# Fitting a nanobody to TusB

How can one protein satisfy both oily side chains and a polar backbone edge on another? This site on sulfurtransferase complex subunit TusB, from Rheinheimera, sets a leucine-rich helix beside a strand. Leucines favor burial, while backbone groups need hydrogen-bond partners once water is displaced.

No assay stands behind what follows: structures and outcomes alike are computed predictions.

Target sequence: MQNIHFPLLLVYAGSDELLALPDLSALLQFLAQPQLLVYGADTLIDSAGLQWNLDAEHRLSETGRIWSLHELTLLVQRHFFAQDQCCASKIAAADIPALISLVQQDAEANA

Starting nanobody: QVQLQESGGGLVQAGGSLRLSCAASGSTSRIDGFGWYRQAPGKEREFVAAISYKGIALYADSVKGRFTISRDNAKNTVYLQMNSLKPEDTAVYYCAVLRSGGGGNDYWGQGTQVTVSS

Predicted starting complex, target first:
Amino acid sequence: MQNIHFPLLLVYAGSDELLALPDLSALLQFLAQPQLLVYGADTLIDSAGLQWNLDAEHRLSETGRIWSLHELTLLVQRHFFAQDQCCASKIAAADIPALISLVQQDAEANA
Amino acid sequence: QVQLQESGGGLVQAGGSLRLSCAASGSTSRIDGFGWYRQAPGKEREFVAAISYKGIALYADSVKGRFTISRDNAKNTVYLQMNSLKPEDTAVYYCAVLRSGGGGNDYWGQGTQVTVSS
Repeated sequence: MQNIHFPLLLVYAGSDELLALPDLSALLQFLAQPQLLVYGADTLIDSAGLQWNLDAEHRLSETGRIWSLHELTLLVQRHFFAQDQCCASKIAAADIPALISLVQQDAEANA
Repeated sequence: QVQLQESGGGLVQAGGSLRLSCAASGSTSRIDGFGWYRQAPGKEREFVAAISYKGIALYADSVKGRFTISRDNAKNTVYLQMNSLKPEDTAVYYCAVLRSGGGGNDYWGQGTQVTVSS
């Protein structure tokens, strides 16, 4: 099993909503709060592009799916488009960590 | 800044148990939690378990139901109870502190060897 690489992107199933988790402390803090997380359906994508599942016993497992920067860019663009962001199609970053940071920065700016 | 002292490793037969301990000292006021990682020869270091200050635990699937992480906040100490040990659990086990925004992983212990014989 490989190490999970932060930052992470939490992907809510059936939704364009994404949540950036910058480190393991942030993930644990998120899990400590009342959750809308649907275990087995909502997933995590790490900074190496690896997809992870988190079960109700708080166990992380690799799914075997690997995401490219291109695929993640499209996912993030859909997220911003659903938020009524103009120019969502122009959103890009040099690598996966930078792309996830855009999601984090946008959430902090709109808080 | 933070110093980590690990103990409890050793040689054990398959099916056996070990309890690892890691005590933190120094600048401990910003510790959000603790983690355990392990590294076998020729492999990348992998996540094993983590626990927050508030007691929320997270586990790798590979240790499912066999390992239990716990903590004593008053002593700034984290424990890893390892049961039903398998030869594939053989690795150097590292303790780490978790901190927000700082990466956390730059505070590692020296590691403790766990060897599981068949």

Numbering runs sequentially along each chain, without an antibody scheme, and CDR1 to CDR3 are the binder's variable loops. Each mutant is made from the best binder so far, called the working design, and compared with it.

## D32T and L58T

Problem: Is D32T with L58T an upgrade?

Solution: No, it is a large predicted downgrade, and the starting design stays. In CDR2, binder Leu58 rests against target His58 and Leu60, while Asp32 in CDR1 only grazes target Ser25 and Gln29. The mutant cannot be placed reliably. Short, polar threonine may replace leucine poorly, but the two edits are not separated.

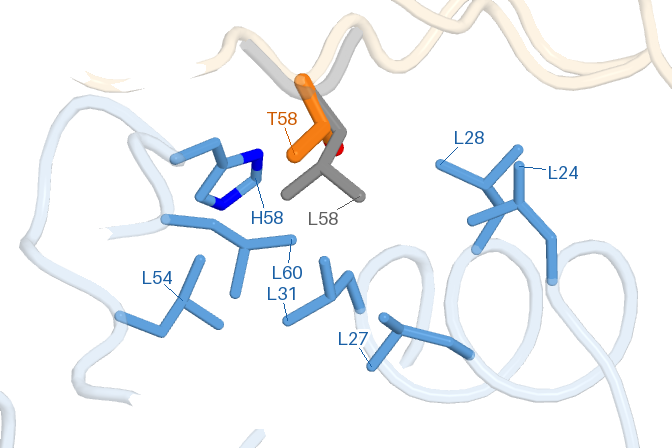
L58T, with the old side chain gray, the new one orange, and target residues including Leu27, His58 and Leu60 blue. Only one of the repeated predictions is pictured each time, with dashes for its possible hydrogen bonds; only those that persist from model to model count as bonds in the text.

## S52V and L58P

Problem: Compared with the working design, has the S52V and L58P version improved binding?

Solution: No, predicted binding has declined sharply, and both edits are dropped. Binder Ser52, also in CDR2, lightly brushes target Leu28 beforehand, and no trustworthy arrangement emerges afterward. Proline removes leucine's reach and restricts the backbone, which may disturb the neighboring backbone hydrogen bonds to the target strand.

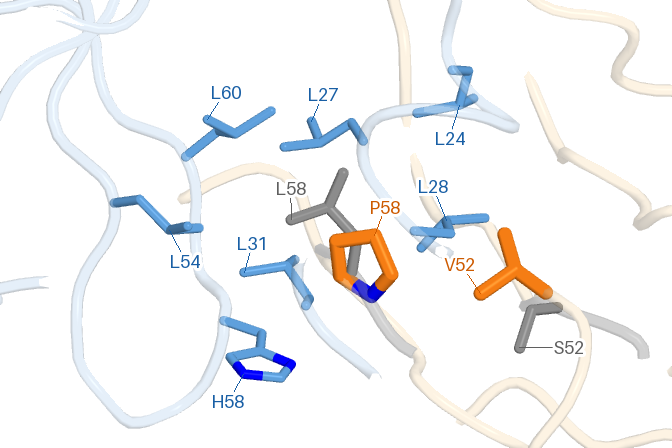
L58P and S52V, shown with target Leu27, Leu28, His58 and Leu60.

## L98V and G102S

Problem: Consider L98V with G102S. Does the pair raise, lower or preserve binding?

Solution: It raises predicted binding, and this mutant becomes the working design. In CDR3, binder Leu98 lies against target Leu24, whereas Val98 meets both Leu24 and Ser25. Binder position 102 makes no lasting contact as glycine or serine. The shorter, branched valine may sit better against the helix, although serine could contribute through loop shape.

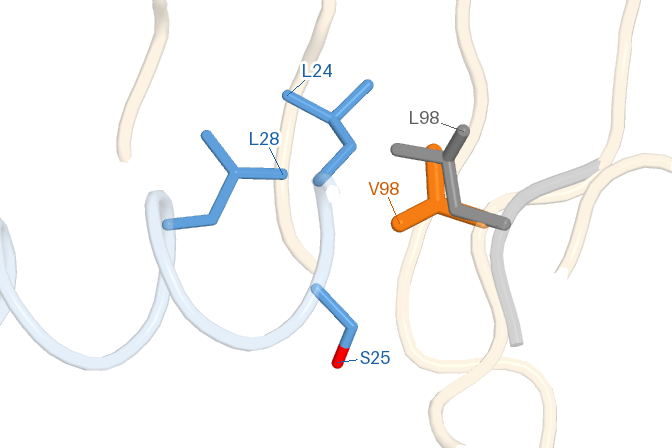
L98V, shown with target Leu24, Ser25 and Leu28.

## Y59H and R99E

Problem: Does the Y59H and R99E mutant bind more tightly than the working design?

Solution: No, it is predicted to bind less tightly and is set aside. Binder Tyr59 in CDR2 pairs its backbone with that of target His58 and Leu60, and Arg99 in CDR3 skims target Asp23 and Ser25. Neither replacement holds a steady contact. The binder shifts, losing its Leu58 contact with target Leu27 and its Gly101 backbone hydrogen bond to target Asp23. Repulsion between the new glutamate and that aspartate is one possible cause.

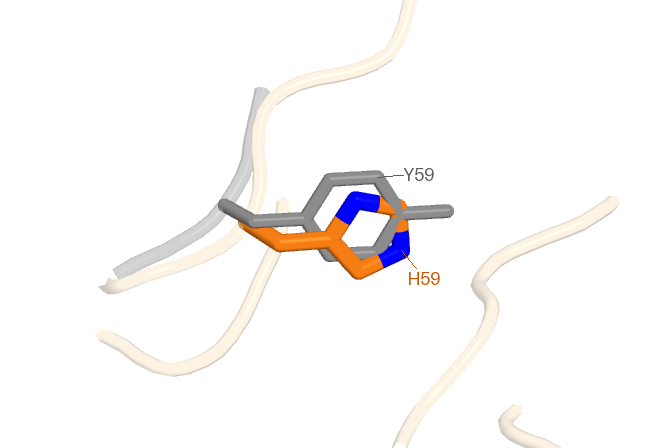
Y59H, with no target residue near enough to draw.

## L58V, Y59F and G101R

Problem: Is the combination of L58V, Y59F and G101R an upgrade?

Solution: No, it is a large computed downgrade and is discarded. Binder Leu58 touches target Leu27, His58 and Leu60, while binder Tyr59 and Gly101 take part in backbone hydrogen bonds. The mutant has no dependable placement. Valine shortens the first side chain, phenylalanine removes a hydroxyl, and arginine adds bulk and charge to CDR3, any of which could matter.

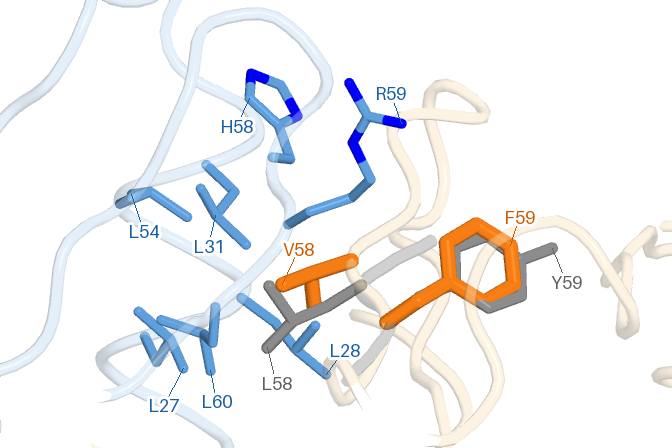
L58V and Y59F, shown with target Leu27, His58, Arg59 and Leu60.

## R30S and G103D

Problem: Has binding improved over the working design with R30S and G103D?

Solution: Yes, predicted binding has improved, and both edits carry forward. Binder positions 30 in CDR1 and 103 in CDR3 make no persistent target contact before or after, so contacts do not explain the gain. The more negative overall charge or altered loop preferences might contribute.

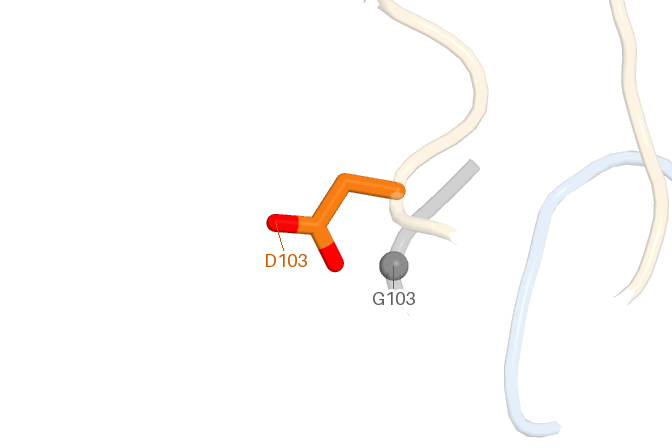
G103D, with no target residue close enough to show.

## S52Q and S100G

Problem: Consider S52Q with S100G. Is binding raised, lowered or preserved?

Solution: Predicted binding is lowered, so the working design stands. Binder Ser52 now sits against target Leu28, as does its glutamine replacement. Position 100 in CDR3 grazes target Asp23 and Ser25 either way, and binder Ala50 gains contact with target Leu28. These contacts leave the decline unexplained, though a longer side chain and a looser loop could cost more to hold still.

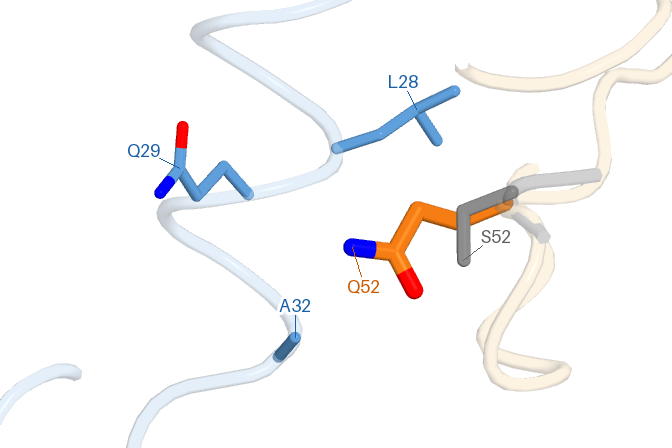
S52Q, shown with target Leu28, Gln29 and Ala32.

## D32E and S52W

Problem: Does the D32E and S52W mutant bind more tightly than the working design?

Solution: No, it is modelled as binding far less tightly and is dropped. Binder Asp32 both hydrogen-bonds to target Ser25 and nestles against it, while Glu32 keeps only the bond. Binder Trp52 reaches target Gln29 as well as Leu28, and binder Ile56 gains target His58. However, the framework loses the Arg45 backbone bond to target Asn3 and the Ala60 contact with target Met1. The larger side chains may pry that part of the interface away.

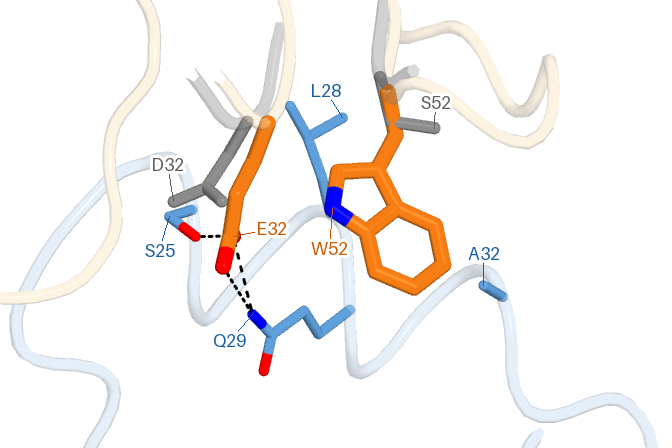
S52W and D32E, shown with target Ser25, Leu28, Gln29 and Ala32.

## I31V, Y53I and I56V

Problem: Are I31V, Y53I and I56V together an upgrade?

Solution: Yes, they are a predicted upgrade, and all three join the working design. In CDR2, binder Val56 covers target Leu31 and Ala32 just as isoleucine does. Binder positions 31 and 53 have no stable target contact in either form, and binder Ala60 loses target Met1. The contacts offer no clear reason for the gain, but valine appears large enough for this patch of helix.

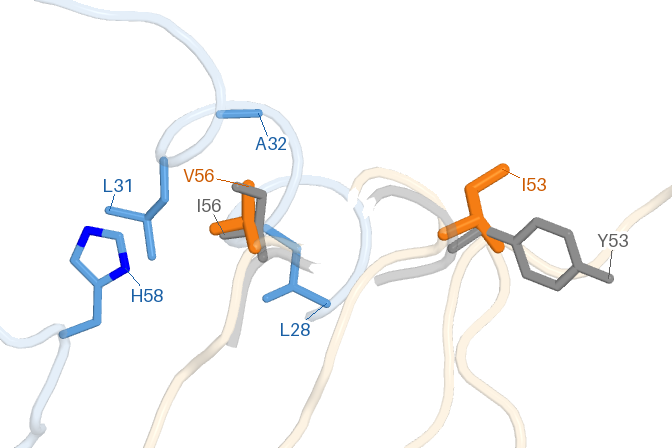
I56V and Y53I, shown with target Leu28, Leu31, Ala32 and His58.

## D32N and S52A

Problem: Relative to the working design, has binding improved with D32N and S52A?

Solution: No, computed binding has declined, and neither edit stays. Binder Asn32 retains aspartate's hydrogen bond and close fit with target Ser25, but binder Ala52 only brushes target Leu28. Binder Ala50 picks up that leucine, and binder Ser100 gains a hydrogen bond to target Ser25. Losing aspartate's charge or serine's fit may outweigh these additions.

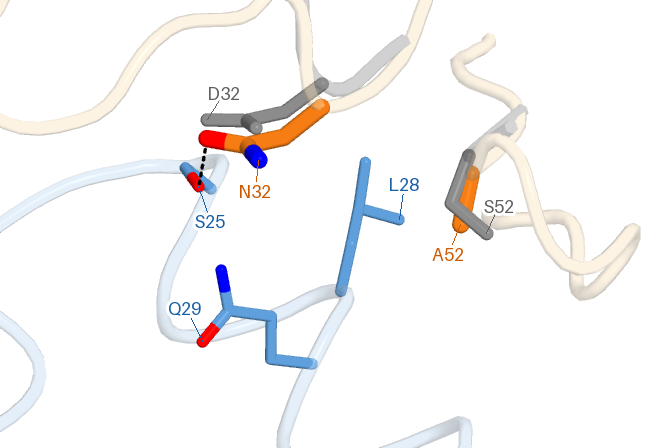
D32N and S52A, shown with target Ser25, Leu28 and Gln29.

## L58Y and Y59I

Problem: Consider L58Y with Y59I. Does the pair raise, lower or preserve binding?

Solution: It greatly lowers predicted binding and is rejected. Binder Leu58 bridges the target's helix and strand, while binder Tyr59 pairs with the strand and leans on target Arg59. No reliable complex emerges for the mutant. A tyrosine ring may be too bulky for leucine's place, and isoleucine cannot reproduce the neighboring aromatic face.

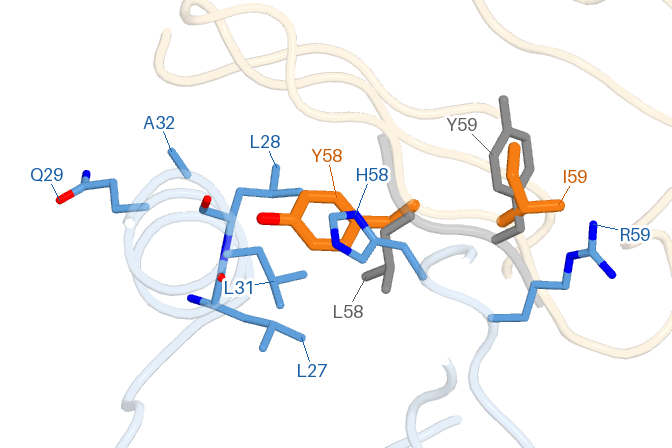
L58Y and Y59I, shown with target Leu27, Leu31, His58 and Arg59.

## D32T and G101I

Problem: Does the D32T and G101I mutant bind more tightly than the working design?

Solution: No, it is expected to bind less tightly and is not kept. Binder Thr32 preserves the hydrogen bond to target Ser25 but loses aspartate's snug contact. Binder Ile101 keeps the backbone bond to target Asp23 and also presses against it, while binder Ala60 regains target Met1. An oily group beside a carboxylate may be a poor trade for glycine's freedom to bend.

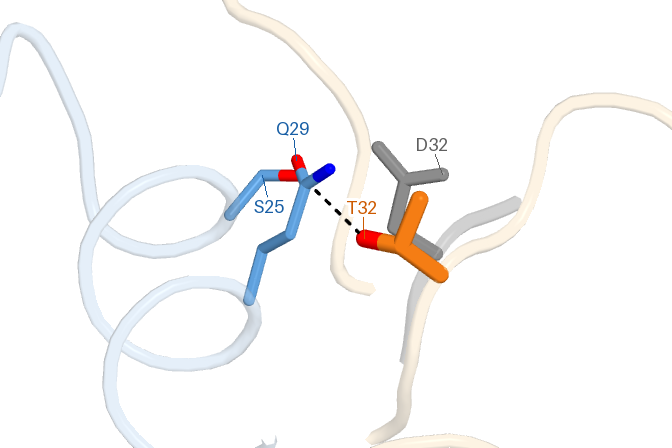
D32T, shown with target Ser25 and Gln29.

## L58M and R99F

Problem: Is L58M with R99F an upgrade?

Solution: No, it is a large predicted downgrade, leaving the working design unchanged. Binder Met58 keeps leucine's contacts with target Leu27, His58 and Leu60 and adds Leu31. Binder Phe99, like arginine, only skims target Asp23 and Ser25, and binder Ala50 gains target Leu28. The contacts do not account for the drop. Methionine's flexibility or the loss of positive charge near target Asp23 might be responsible.

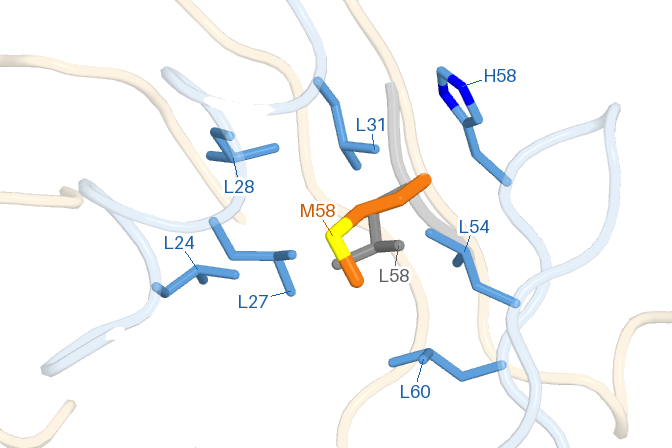
L58M, shown with target Leu27, Leu31, His58 and Leu60.

## Y59H and R99N

Problem: Compared with the working design, has the Y59H and R99N version improved binding?

Solution: No, predicted binding has declined, and the edits are dropped. Binder His59 maintains the backbone pairing but loses tyrosine's contact with target Arg59. Binder Asn99 stays at the fringe of target Asp23 and Ser25, while binder Ala50 and Leu58 gain target Leu28 and Leu31, respectively. The smaller ring may cover the target arginine less well, and positive charge is again removed from CDR3.

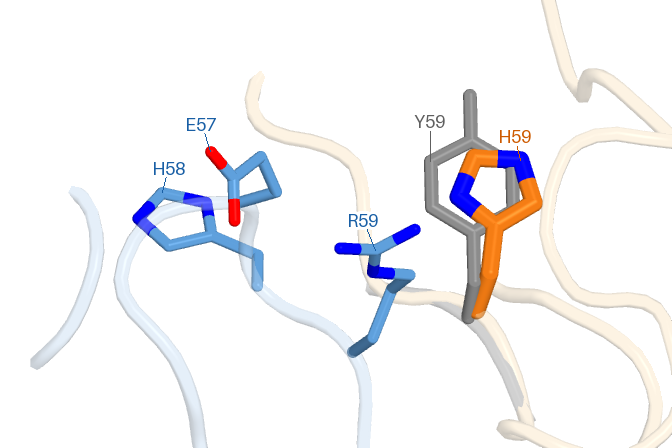
Y59H, shown with target Glu57, His58 and Arg59.

## S52N, Y59W and S100D

Problem: Consider S52N, Y59W and S100D. Do they raise, lower or preserve binding?

Solution: They lower modelled binding, and none is retained. Binder Asn52 still meets target Leu28. Binder Trp59 keeps the backbone pairing but rests on target His58 instead of Arg59. Replacing the lightly touching binder Ser100 with aspartate puts a negative charge near target Asp23, which probably repels it. Framework Arg45 and Phe47 also lose their backbone bonds to target Asn3.

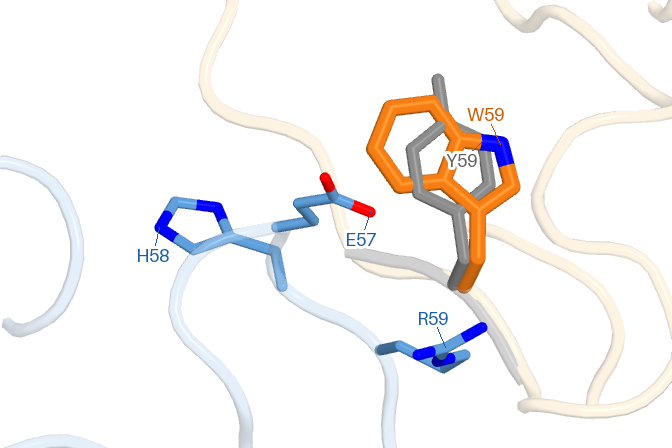
Y59W, shown with target Glu57, His58 and Arg59.

## D32S, G101P and S102R

Problem: Does the D32S, G101P and S102R mutant bind more tightly than the working design?

Solution: No, it is predicted to bind far less tightly and is discarded. Binder Ser32 keeps only the hydrogen bond to target Ser25. Binder Pro101 loses glycine's backbone bond to target Asp23, plausibly because proline has no amide hydrogen to donate. Binder position 102 grazes that aspartate before and after, and binder Leu58 loses target His58. These losses cannot be weighed separately.

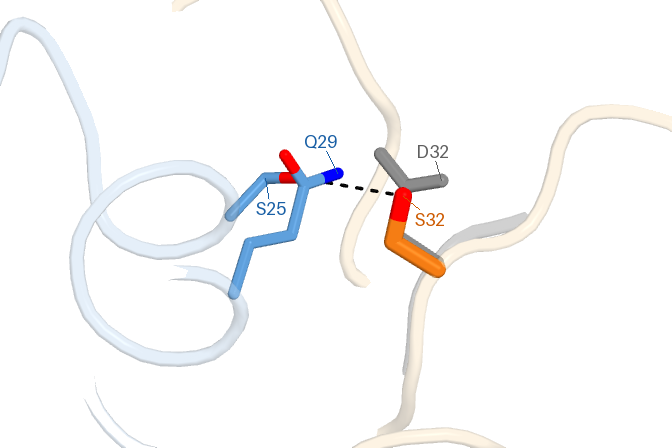
D32S, shown with target Ser25 and Gln29.

## I51F and S102Q

Problem: Is I51F with S102Q an upgrade?

Solution: No, it is a computed downgrade, and the working design holds. Before and after, binder position 51 in CDR2 scarcely reaches target Leu28, and binder position 102 only brushes target Asp23. Binder Ala50 gains target Leu28. The contacts give no clear cause, though phenylalanine might disturb the nanobody's own packing.

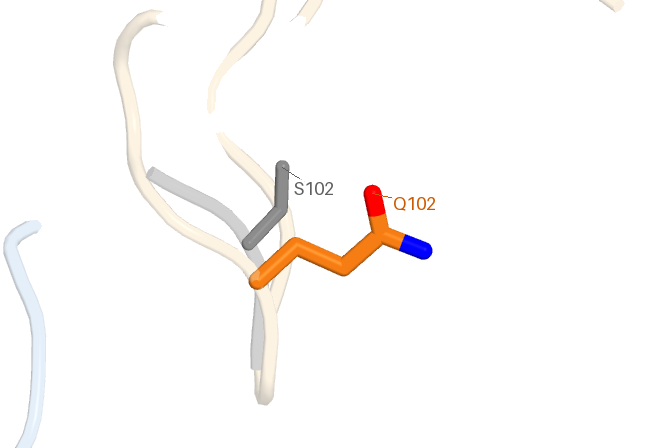
S102Q, with no target residue near enough to appear.

## D32G, L58F and S100A

Problem: Has binding improved over the working design with D32G, L58F and S100A?

Solution: No, predicted binding has declined steeply, and all three edits are dropped. Glycine removes the binder side chain that meets target Ser25, phenylalanine puts a rigid ring where leucine spans helix and strand, and alanine removes a hydroxyl near target Asp23. The mutant's placement is too uncertain to reveal new contacts, but a shape mismatch at binder position 58 would fit the earlier mutants.

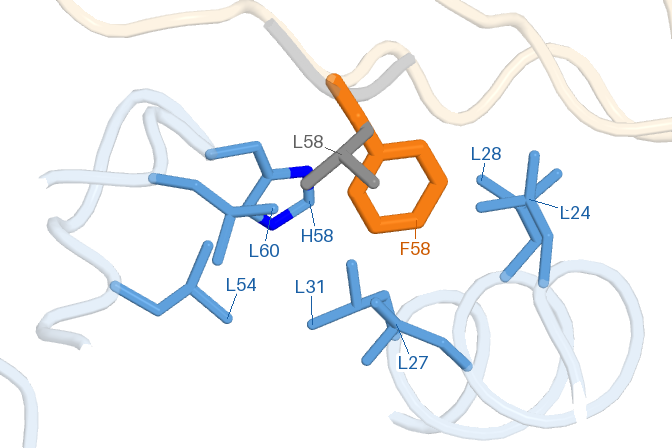
L58F, shown with target Leu27, Leu28, His58 and Leu60.

## I51W and G101R

Problem: Consider I51W with G101R. Is binding raised, lowered or preserved?

Solution: Predicted binding is much lower, and the mutant is set aside. Binder Trp51, like isoleucine, hardly meets target Leu28. Binder Arg101 retains the backbone bond to target Asp23 and adds close contact with it, while binder Ala50 and Lys54 gain target Leu28 and Ala32, respectively. Added contacts cannot explain the decline, which may reflect crowding inside the binder or the loss of glycine's flexibility.

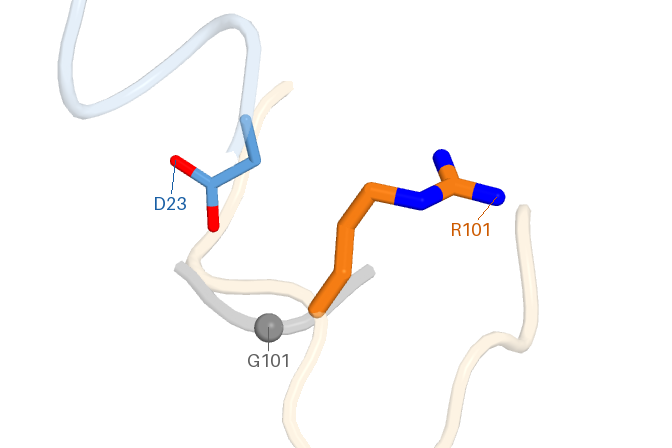
G101R, shown with target Asp23.

## The resulting design

The overall best is the mutant that introduces I31V, Y53I and I56V, on top of L98V, G102S, R30S and G103D. It is predicted to be far better than the start, with moderate confidence in the modelled interface.

Final sequence: QVQLQESGGGLVQAGGSLRLSCAASGSTSSVDGFGWYRQAPGKEREFVAAISIKGVALYADSVKGRFTISRDNAKNTVYLQMNSLKPEDTAVYYCAVVRSGSDGNDYWGQGTQVTVSS

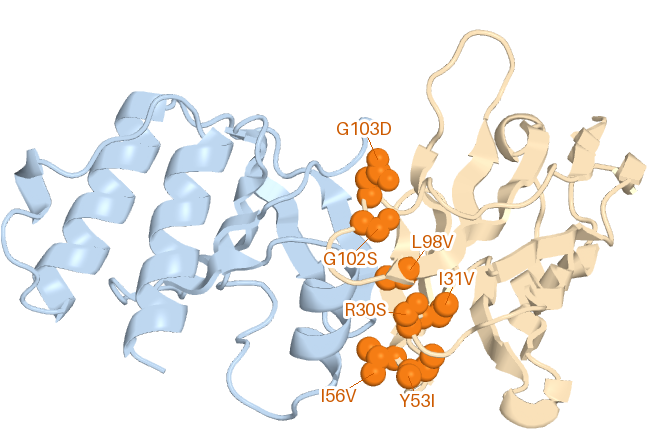
The whole final complex, with the target pale blue, the binder pale orange and side chains that differ from the start as orange spheres.

## What this target wants from a binder

The predictions favor a binder that pairs with the target strand. Binder Ala57, Tyr59 and Asp61 supply backbone hydrogen bonds along target His58 and Leu60, while binder Tyr59 and Lys64 lie against target Arg59. Framework Arg45 and Phe47 add backbone bonds to target Asn3. Leucine is favored at binder position 58, between strand and helix: every mutant replacing it fares far worse, although each carries other edits too.

Along the helix, the predictions favor compact binder side chains: Val98 at target Leu24 and Ser25, Val56 at target Leu31 and Ala32, Ser52 at target Leu28, and Asp32 hydrogen-bonded to target Ser25. Near target Asp23, they favor keeping binder Arg99, Ser100 and Gly101.

They disfavor mutants with aromatic bulk at binder positions 51 or 52, acids at 99 or 100, proline or large side chains at 101, or replacements for Tyr59. Because the edits come in groups, these preferences are inferences. Extra contacts alone do not ensure better predicted binding, and the favored mutants combine modest trimming of hydrophobic side chains with changes outside the direct interface.